A tryptophan sits on the surface of thioredoxin, just ahead of the two cysteines this protein uses to reduce disulfide bonds. Its broad indole ring is the landmark of the site where a nanobody (VHH) is modelled against thioredoxin from Aeromonas.

The target: MSNIIKATSAEHCKEQMKSGIVILDFYADWCGPCKILSPVLEQISEEYLDKVRVIKVDVDNDELKPLVTAHRVRGIPTLVFLKDGEVVSTVNGITSKQNIIDKFENL

The starting nanobody: QVQLQESGGGLVQPGGSLRLSCAASGDISSFMALGWYRQSPGKQRELVATISRDGRTWHVYSVKGRFTISRENAKNAWYLQMNSLKPEDTGVYYCHAAISIFRRSWGQGTQVTVSS

Modelled complex:
Amino acid sequence: MSNIIKATSAEHCKEQMKSGIVILDFYADWCGPCKILSPVLEQISEEYLDKVRVIKVDVDNDELKPLVTAHRVRGIPTLVFLKDGEVVSTVNGITSKQNIIDKFENL
Amino acid sequence: QVQLQESGGGLVQPGGSLRLSCAASGDISSFMALGWYRQSPGKQRELVATISRDGRTWHVYSVKGRFTISRENAKNAWYLQMNSLKPEDTGVYYCHAAISIFRRSWGQGTQVTVSS
């Protein structure tokens, strides 16, 4: 079981990211490194089920464009880490499972 | 506006090889990703392979070990080497460029038919 949410609109995503520890994953179908990262995020979501919520943001979805713009995402994958609605760090490009865990584990 | 033109499609027997080429009308060195999609009759277009700006590649599982994407920035081109072709590889192959986060370009497609 995993706690992965696919954002359907900017409003849906904003409601889901307001509280707790959240990872926003900006991705697209055409992004090969994003496809490598996806199973890593699934593993983390399962291992930390009650600790972290992963929200996938498809940059090709026009309903999500305001989020891509607001976070000034210029490349993918991009992981944005939030605690209670505030951005605490951002990782640009592919990264290791351990580096992702290090960013959120002690928030 | 960047234009993309595929070449190299055709009819080939099972086990054969084809090399697809995509030529771009402009400089590709800064494009975020270059790729190949395919569409079989009655199916949705699927990503076959992609190569990032830094040279990292990804291939869909069904073609892994048989197809290889590569790029040649000096020629504004990228390629799909297709070996050990199977009938299920039949379809229209489209080159694709993710120029930036919101800008994409497509070729018009080239037919690949694998039939005995």
């Amino acid at each position: 079981m995993s706690n992965i949410i696919k954002a359907t609109s900017a409003e849906h995503c904003k409601e889901q990211m307001k509280s707790g520890i959240v990872i926003l994953d900006f991705y697209a179908d055409w992004c090969g490194p994003c496809k490598i990262l996806s199973p890593v995020l699934e593993q983390i979501s399962e291992e930390y089920l009650d600790k972290v919520r992963v929200i996938k943001v498809d940059v090709d979805n026009d309903e999500l464009k305001p989020l891509v713009t607001a976070h000034r995402v210029r490349g993918i994958p991009t992981l944005v880490f939030l605690k209670d609605g505030e951005v605490v760090s951002t990782v640009n490009g592919i990264t290791s499972k351990q580096n992702i865990i290090d960013k959120f584990e002690n928030l | 506006q960047v234009q993309l033109q595929e070449s190299g499609g055709g009819l080939v027997q099972p086990g054969g090889s084809l090399r697809l080429s995509c030529a771009a009308s402009g400089d590709i060195s800064s494009f975020m990703a270059l790729g190949w999609y395919r569409q079989s009759p009655g199916k949705q277009r699927e990503l076959v392979a992609t190569i990032s700006r830094d040279g990292r590649t990804w291939h869909v599982y069904s073609v892994k070990g048989r197809f290889t994407i590569s790029r040649e920035n000096a020629k504004n081109a990228w390629y799909l080497q297709m070996n050990s072709l199977k009938p299920e590889d039949t379809g229209v192959y489209y080159c694709h460029a993710a120029i930036s986060i919101f800008r994409r370009s497509w070729g018009q497609g080239t037919q690949v038919t694998v039939s005995s």

Numbering runs sequentially along each chain, with no antibody scheme applied. That tryptophan is the target's Trp30, and the binder surrounds it with Met32 and Ala33 from CDR1 and His96, Ala98 and Arg104 from CDR3. All structures and binding effects here are computed estimates, which only experiments could confirm. Each mutant is compared with the baseline, the best design up to that point.

## Mutant 1: W58Q

The binder's Trp58, in CDR2, lies against the target's Gly32 and Lys35. With W58Q, predicted affinity is lower. Glutamine reaches Lys35 but leaves Gly32, and the hydrogen bonds from the binder's Tyr37 and Thr50 disappear. A thin polar chain probably cannot cover this helix as a flat ring does.

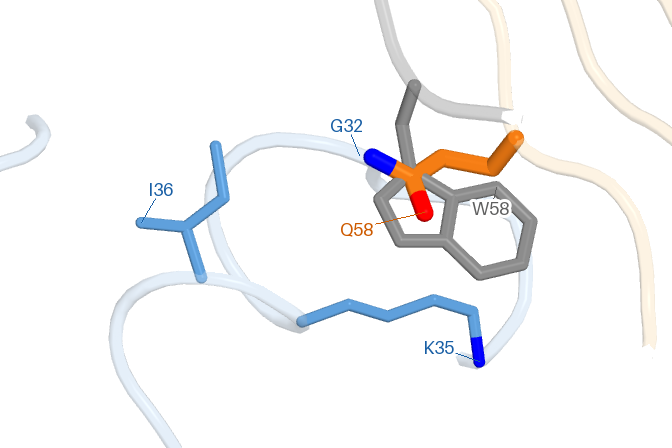
W58Q beside the target's Gly32, Lys35 and Ile36, with the old side chain gray, the new one orange and target residues blue. In every panel, a dashed line is a polar contact in that particular model; the text follows the consensus of the predictions, so the two can differ.

## Mutant 2: I101E

I101E changes the CDR3 isoleucine that nestles among the target's Val59, Arg74 and Ile76. The mutant is expected to be a much weaker binder, and it has no reliable modelled position on the target. Even with Arg74 nearby, a carboxylate likely pays too much for shedding water in such greasy surroundings.

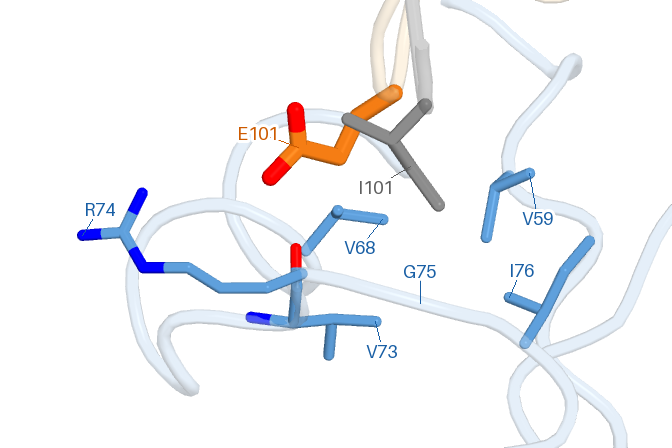
I101E with the target's Val59, Ile76 and neighboring residues.

## Mutant 3: M32L

In CDR1, Met32 touches the target's Trp30 and Gly75. M32L is predicted to strengthen binding and becomes the baseline. Leucine keeps the Trp30 contact and adds nothing new, so the contacts alone don't explain the gain. Its less flexible side chain may lose less freedom on binding.

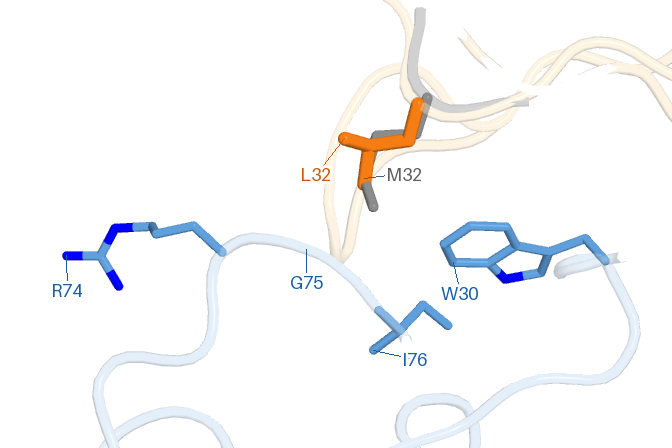
M32L with the target's Trp30, Arg74, Gly75 and Ile76.

## Mutant 4: L32E

L32E swaps that new leucine, resting on the target's Trp30, for glutamate. It ranks far lower. Glutamate still meets the ring, while the binder's Ile101 shifts from the target's Val59 to Val73. The likely cost is a charge held against a nonpolar surface.

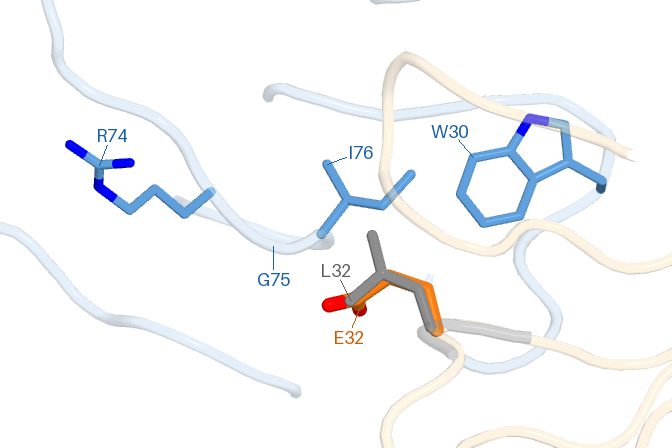
L32E near the target's Trp30 and Arg74 through Ile76.

## Mutant 5: S52T

Ser52 in CDR2 only grazes the target's Pro33. S52T is predicted to be advantageous, and it joins M32L in the baseline. Threonine makes firm contact with the proline ring, probably because its extra methyl group fills a small gap.

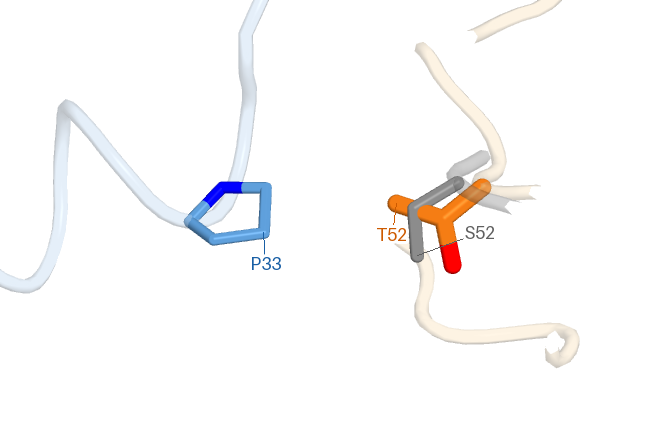
S52T next to the target's Pro33.

## Mutant 6: W58R

W58R puts arginine in place of the binder's tryptophan that covers the target's Gly32 and Lys35. Predicted affinity falls steeply, and no convincing complex emerges. Losing the ring while bringing a positive charge close to Lys35 is a plausible double penalty.

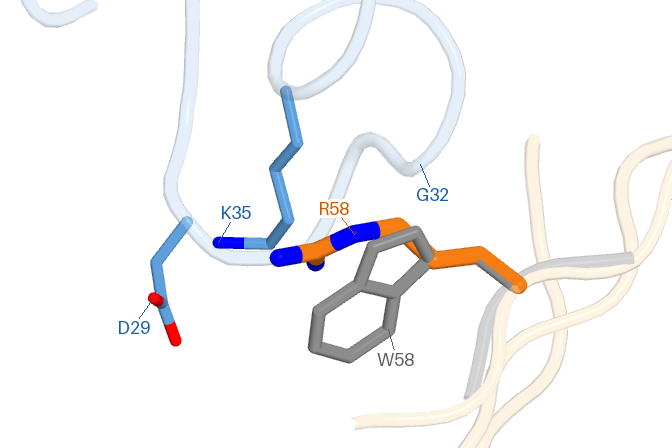
W58R laid onto the earlier design's pose, with the target's Asp29, Gly32 and Lys35.

## Mutant 7: F102T

Phe102 of CDR3 leans on a target helix at Lys65 and Val68. F102T is predicted to weaken binding. Threonine makes no lasting contact, and the neighboring Ile101 loses the target's Val59. The phenyl ring seems both to reach the helix and to steady the loop.

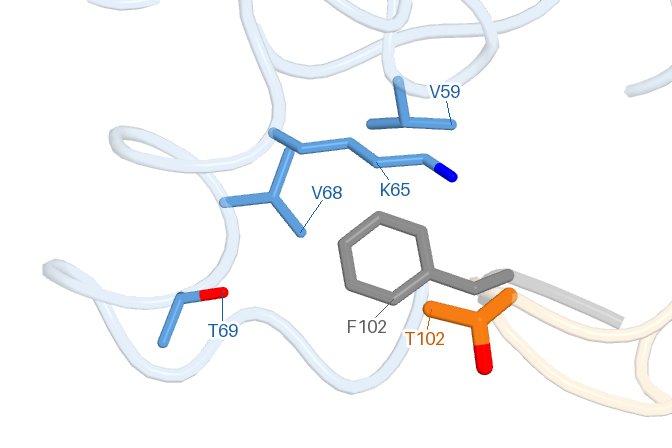
F102T with the target's Val59, Lys65, Val68 and Thr69.

## Mutant 8: R104Y

The binder's Arg104 lies against the target's Trp30 and forms a salt bridge with Asp60. R104Y ranks lower. Tyrosine touches and hydrogen-bonds to both target residues, but it is neutral, and those bonds apparently do not make up for the lost charge pair.

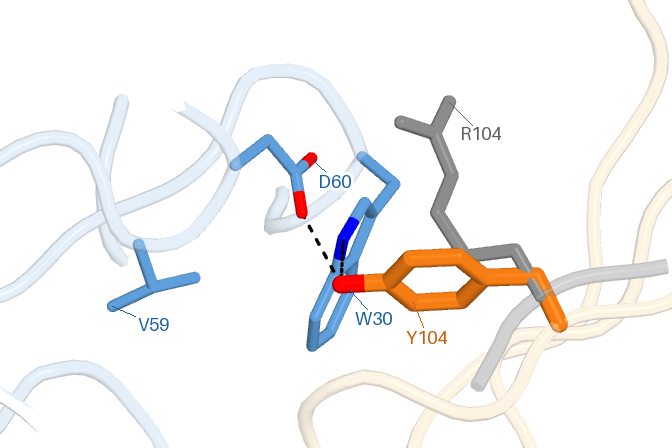
R104Y with the target's Trp30, Val59 and Asp60.

## Mutant 9: T50Y

Thr50 in CDR2 hydrogen-bonds to the backbone of the target's Trp30. T50Y is predicted to be severely damaging, and the binder finds no dependable docking position. A residue this close to the target's main chain probably has no room for an aromatic ring.

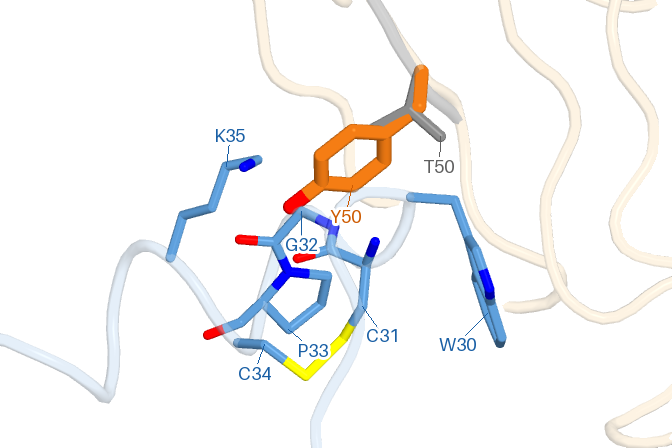
T50Y laid onto the earlier design's pose, beside target residues Trp30 through Lys35.

## Mutant 10: L32P

L32P brings proline into CDR1, where leucine contacts the target's Trp30. This mutant is expected to be a weaker binder. Proline still touches Trp30, but the binder's Ile101 trades the target's Val59 and Ile76 for Val73. Proline's short, constrained ring may alter how CDR1 supports CDR3.

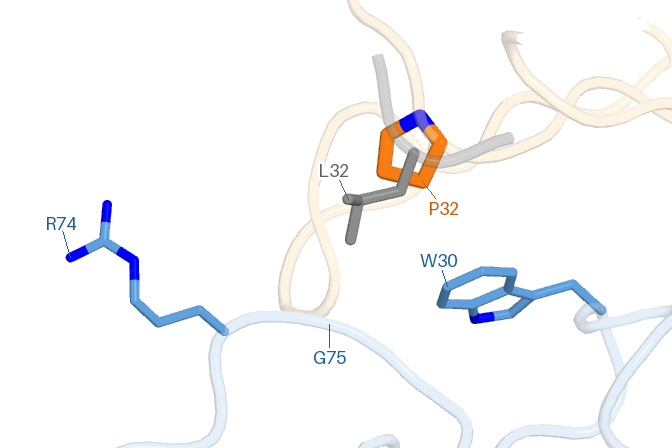
L32P with the target's Trp30, Arg74 and Gly75.

## Mutant 11: I101W

In the current baseline, Ile101 contacts the target's Val59, Arg74, Gly75 and Ile76. I101W ranks far lower, with no trustworthy bound arrangement. Tryptophan is hydrophobic too, so the likely problem is size and shape.

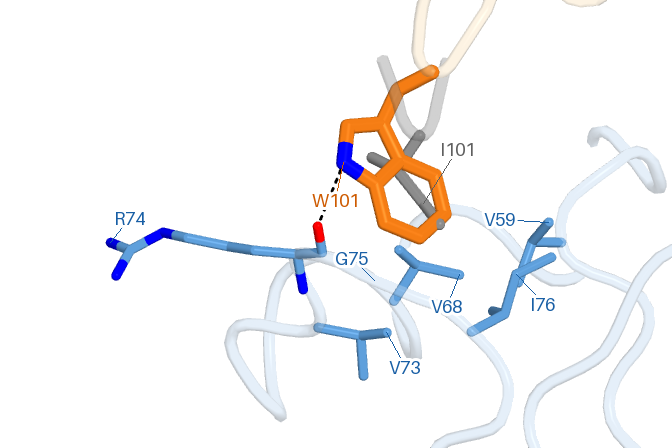
I101W among the target's Val59, Val68 and Val73 through Ile76.

## Mutant 12: I101Q

I101Q offers glutamine to the same target patch around Val59 and Ile76 that isoleucine occupies. Predicted affinity is again much lower, and the placement of the binder is uncertain. Since a neutral amide fails as glutamate does, charge cannot be the whole story. The patch appears to need a compact hydrocarbon.

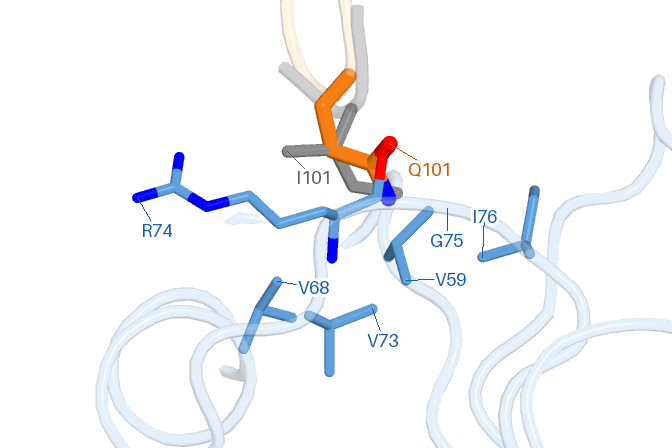
I101Q with the target's Val59, Arg74, Ile76 and nearby residues.

## Mutant 13: A33I

The binder's Ala33 sets its methyl group against the target's Trp30. A33I is predicted to be tolerated, ranking about level with the baseline, and is not carried forward. Isoleucine additionally reaches the target's Cys31, but the binder's Leu32 moves from Trp30 to Gly75, and Tyr37 and Thr50 lose their hydrogen bonds. The gains and losses seem to cancel.

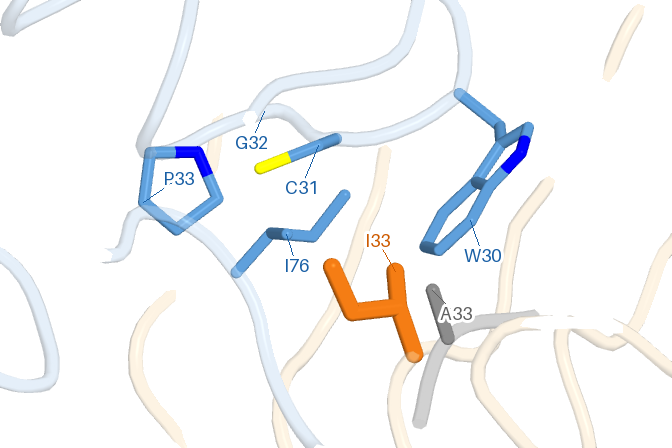
A33I beside target residues Trp30 through Pro33 and Ile76.

## Mutant 14: T50S

T50S removes a methyl group from the binder threonine that bonds to the backbone of the target's Trp30. It is expected to be a stronger binder and becomes the baseline. Serine bonds to the backbone of the target's Gly32 instead. The binder's Leu47 gains contact with Trp30 and Lys35, and its Arg56 with Pro33, suggesting that the smaller residue lets the surfaces settle closer.

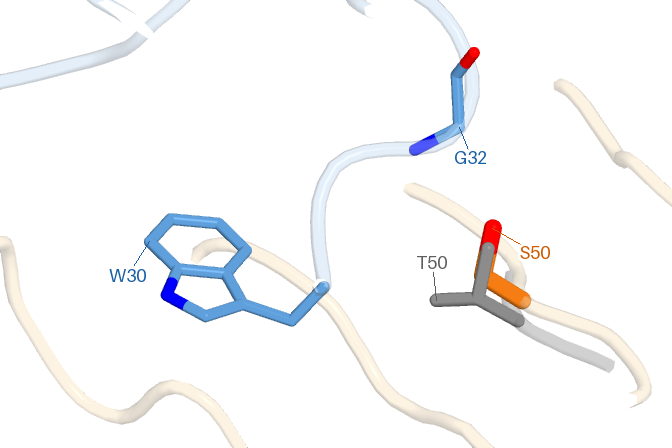
T50S with the target's Trp30 and Gly32.

## Mutant 15: W58Y

The binder's Trp58 now spans the target's Gly32, Lys35 and Ile36. W58Y is predicted to weaken binding. Tyrosine keeps Gly32 and Lys35 but misses Ile36, while the binder's Leu47 leaves Trp30 and its Arg104 fits less closely against Asp60. Being aromatic seems insufficient without the indole's breadth.

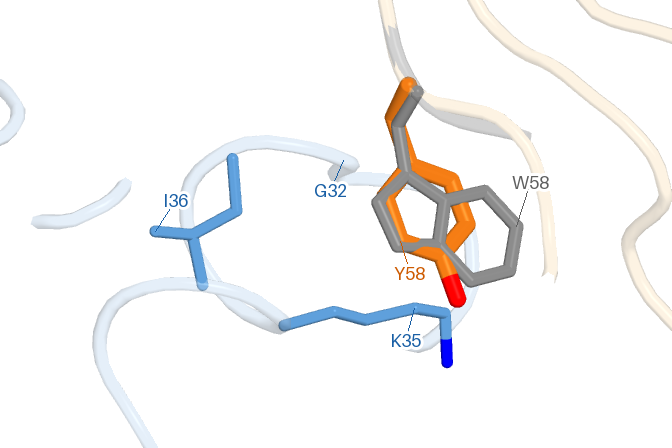
W58Y with the target's Gly32, Lys35 and Ile36.

## Mutant 16: F102Y

F102Y adds a hydroxyl to the CDR3 ring that rests on the target's Lys65 and Val68. Predicted affinity is far lower. Both contacts survive, and the only loss is some close contact between the binder's Arg104 and the target's Asp60, which hardly accounts for such a drop. The hydroxyl may be crowded or lack a partner.

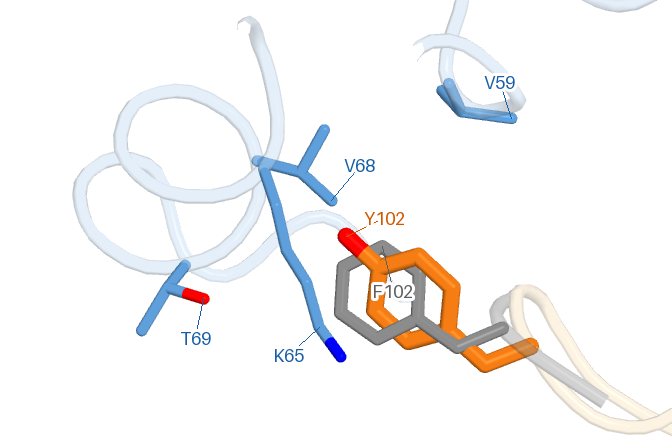
F102Y near the target's Val59, Lys65, Val68 and Thr69.

## What this thioredoxin wants from a binder

The best design carries M32L+T50S+S52T. It ranks far higher than the starting nanobody, and its interface is predicted with confidence.

The final nanobody: QVQLQESGGGLVQPGGSLRLSCAASGDISSFLALGWYRQSPGKQRELVASITRDGRTWHVYSVKGRFTISRENAKNAWYLQMNSLKPEDTGVYYCHAAISIFRRSWGQGTQVTVSS

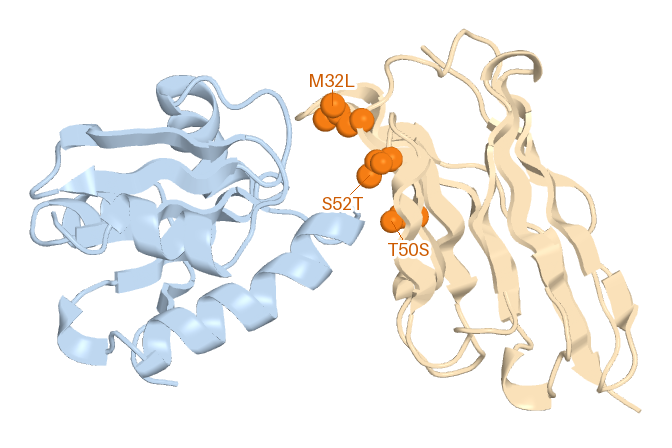
The final complex, with the target pale blue, the binder pale orange and the side chains that differ from the start as orange spheres.

The predictions favor a largely nonpolar cradle for the target's Trp30, formed by the binder's Leu32, Ala33, Leu47, His96 and Ala98. Leucine is the best residue tried at binder position 32, and position 33 accepts isoleucine without benefit. Arg104 completes the cradle and supplies a positive charge for the target's Asp60.

Along the target helix beginning at Gly32, they favor a close fit from CDR2: a small serine at position 50 to bond with the backbone, threonine at 52 against Pro33, and a full tryptophan at 58 across Gly32, Lys35 and Ile36. On the other side of the site, CDR3 does best with isoleucine at 101 between the target's Val59 and Ile76, and phenylalanine at 102 against Lys65 and Val68.

The largest predicted penalties come from a charge at binder positions 32, 58 or 101, a polar group at 101 or an added hydroxyl at 102, and bulky rings at 50 or 101. What the models reward on this surface is small adjustments of shape that leave the hydrophobic anchors and the salt bridge in place.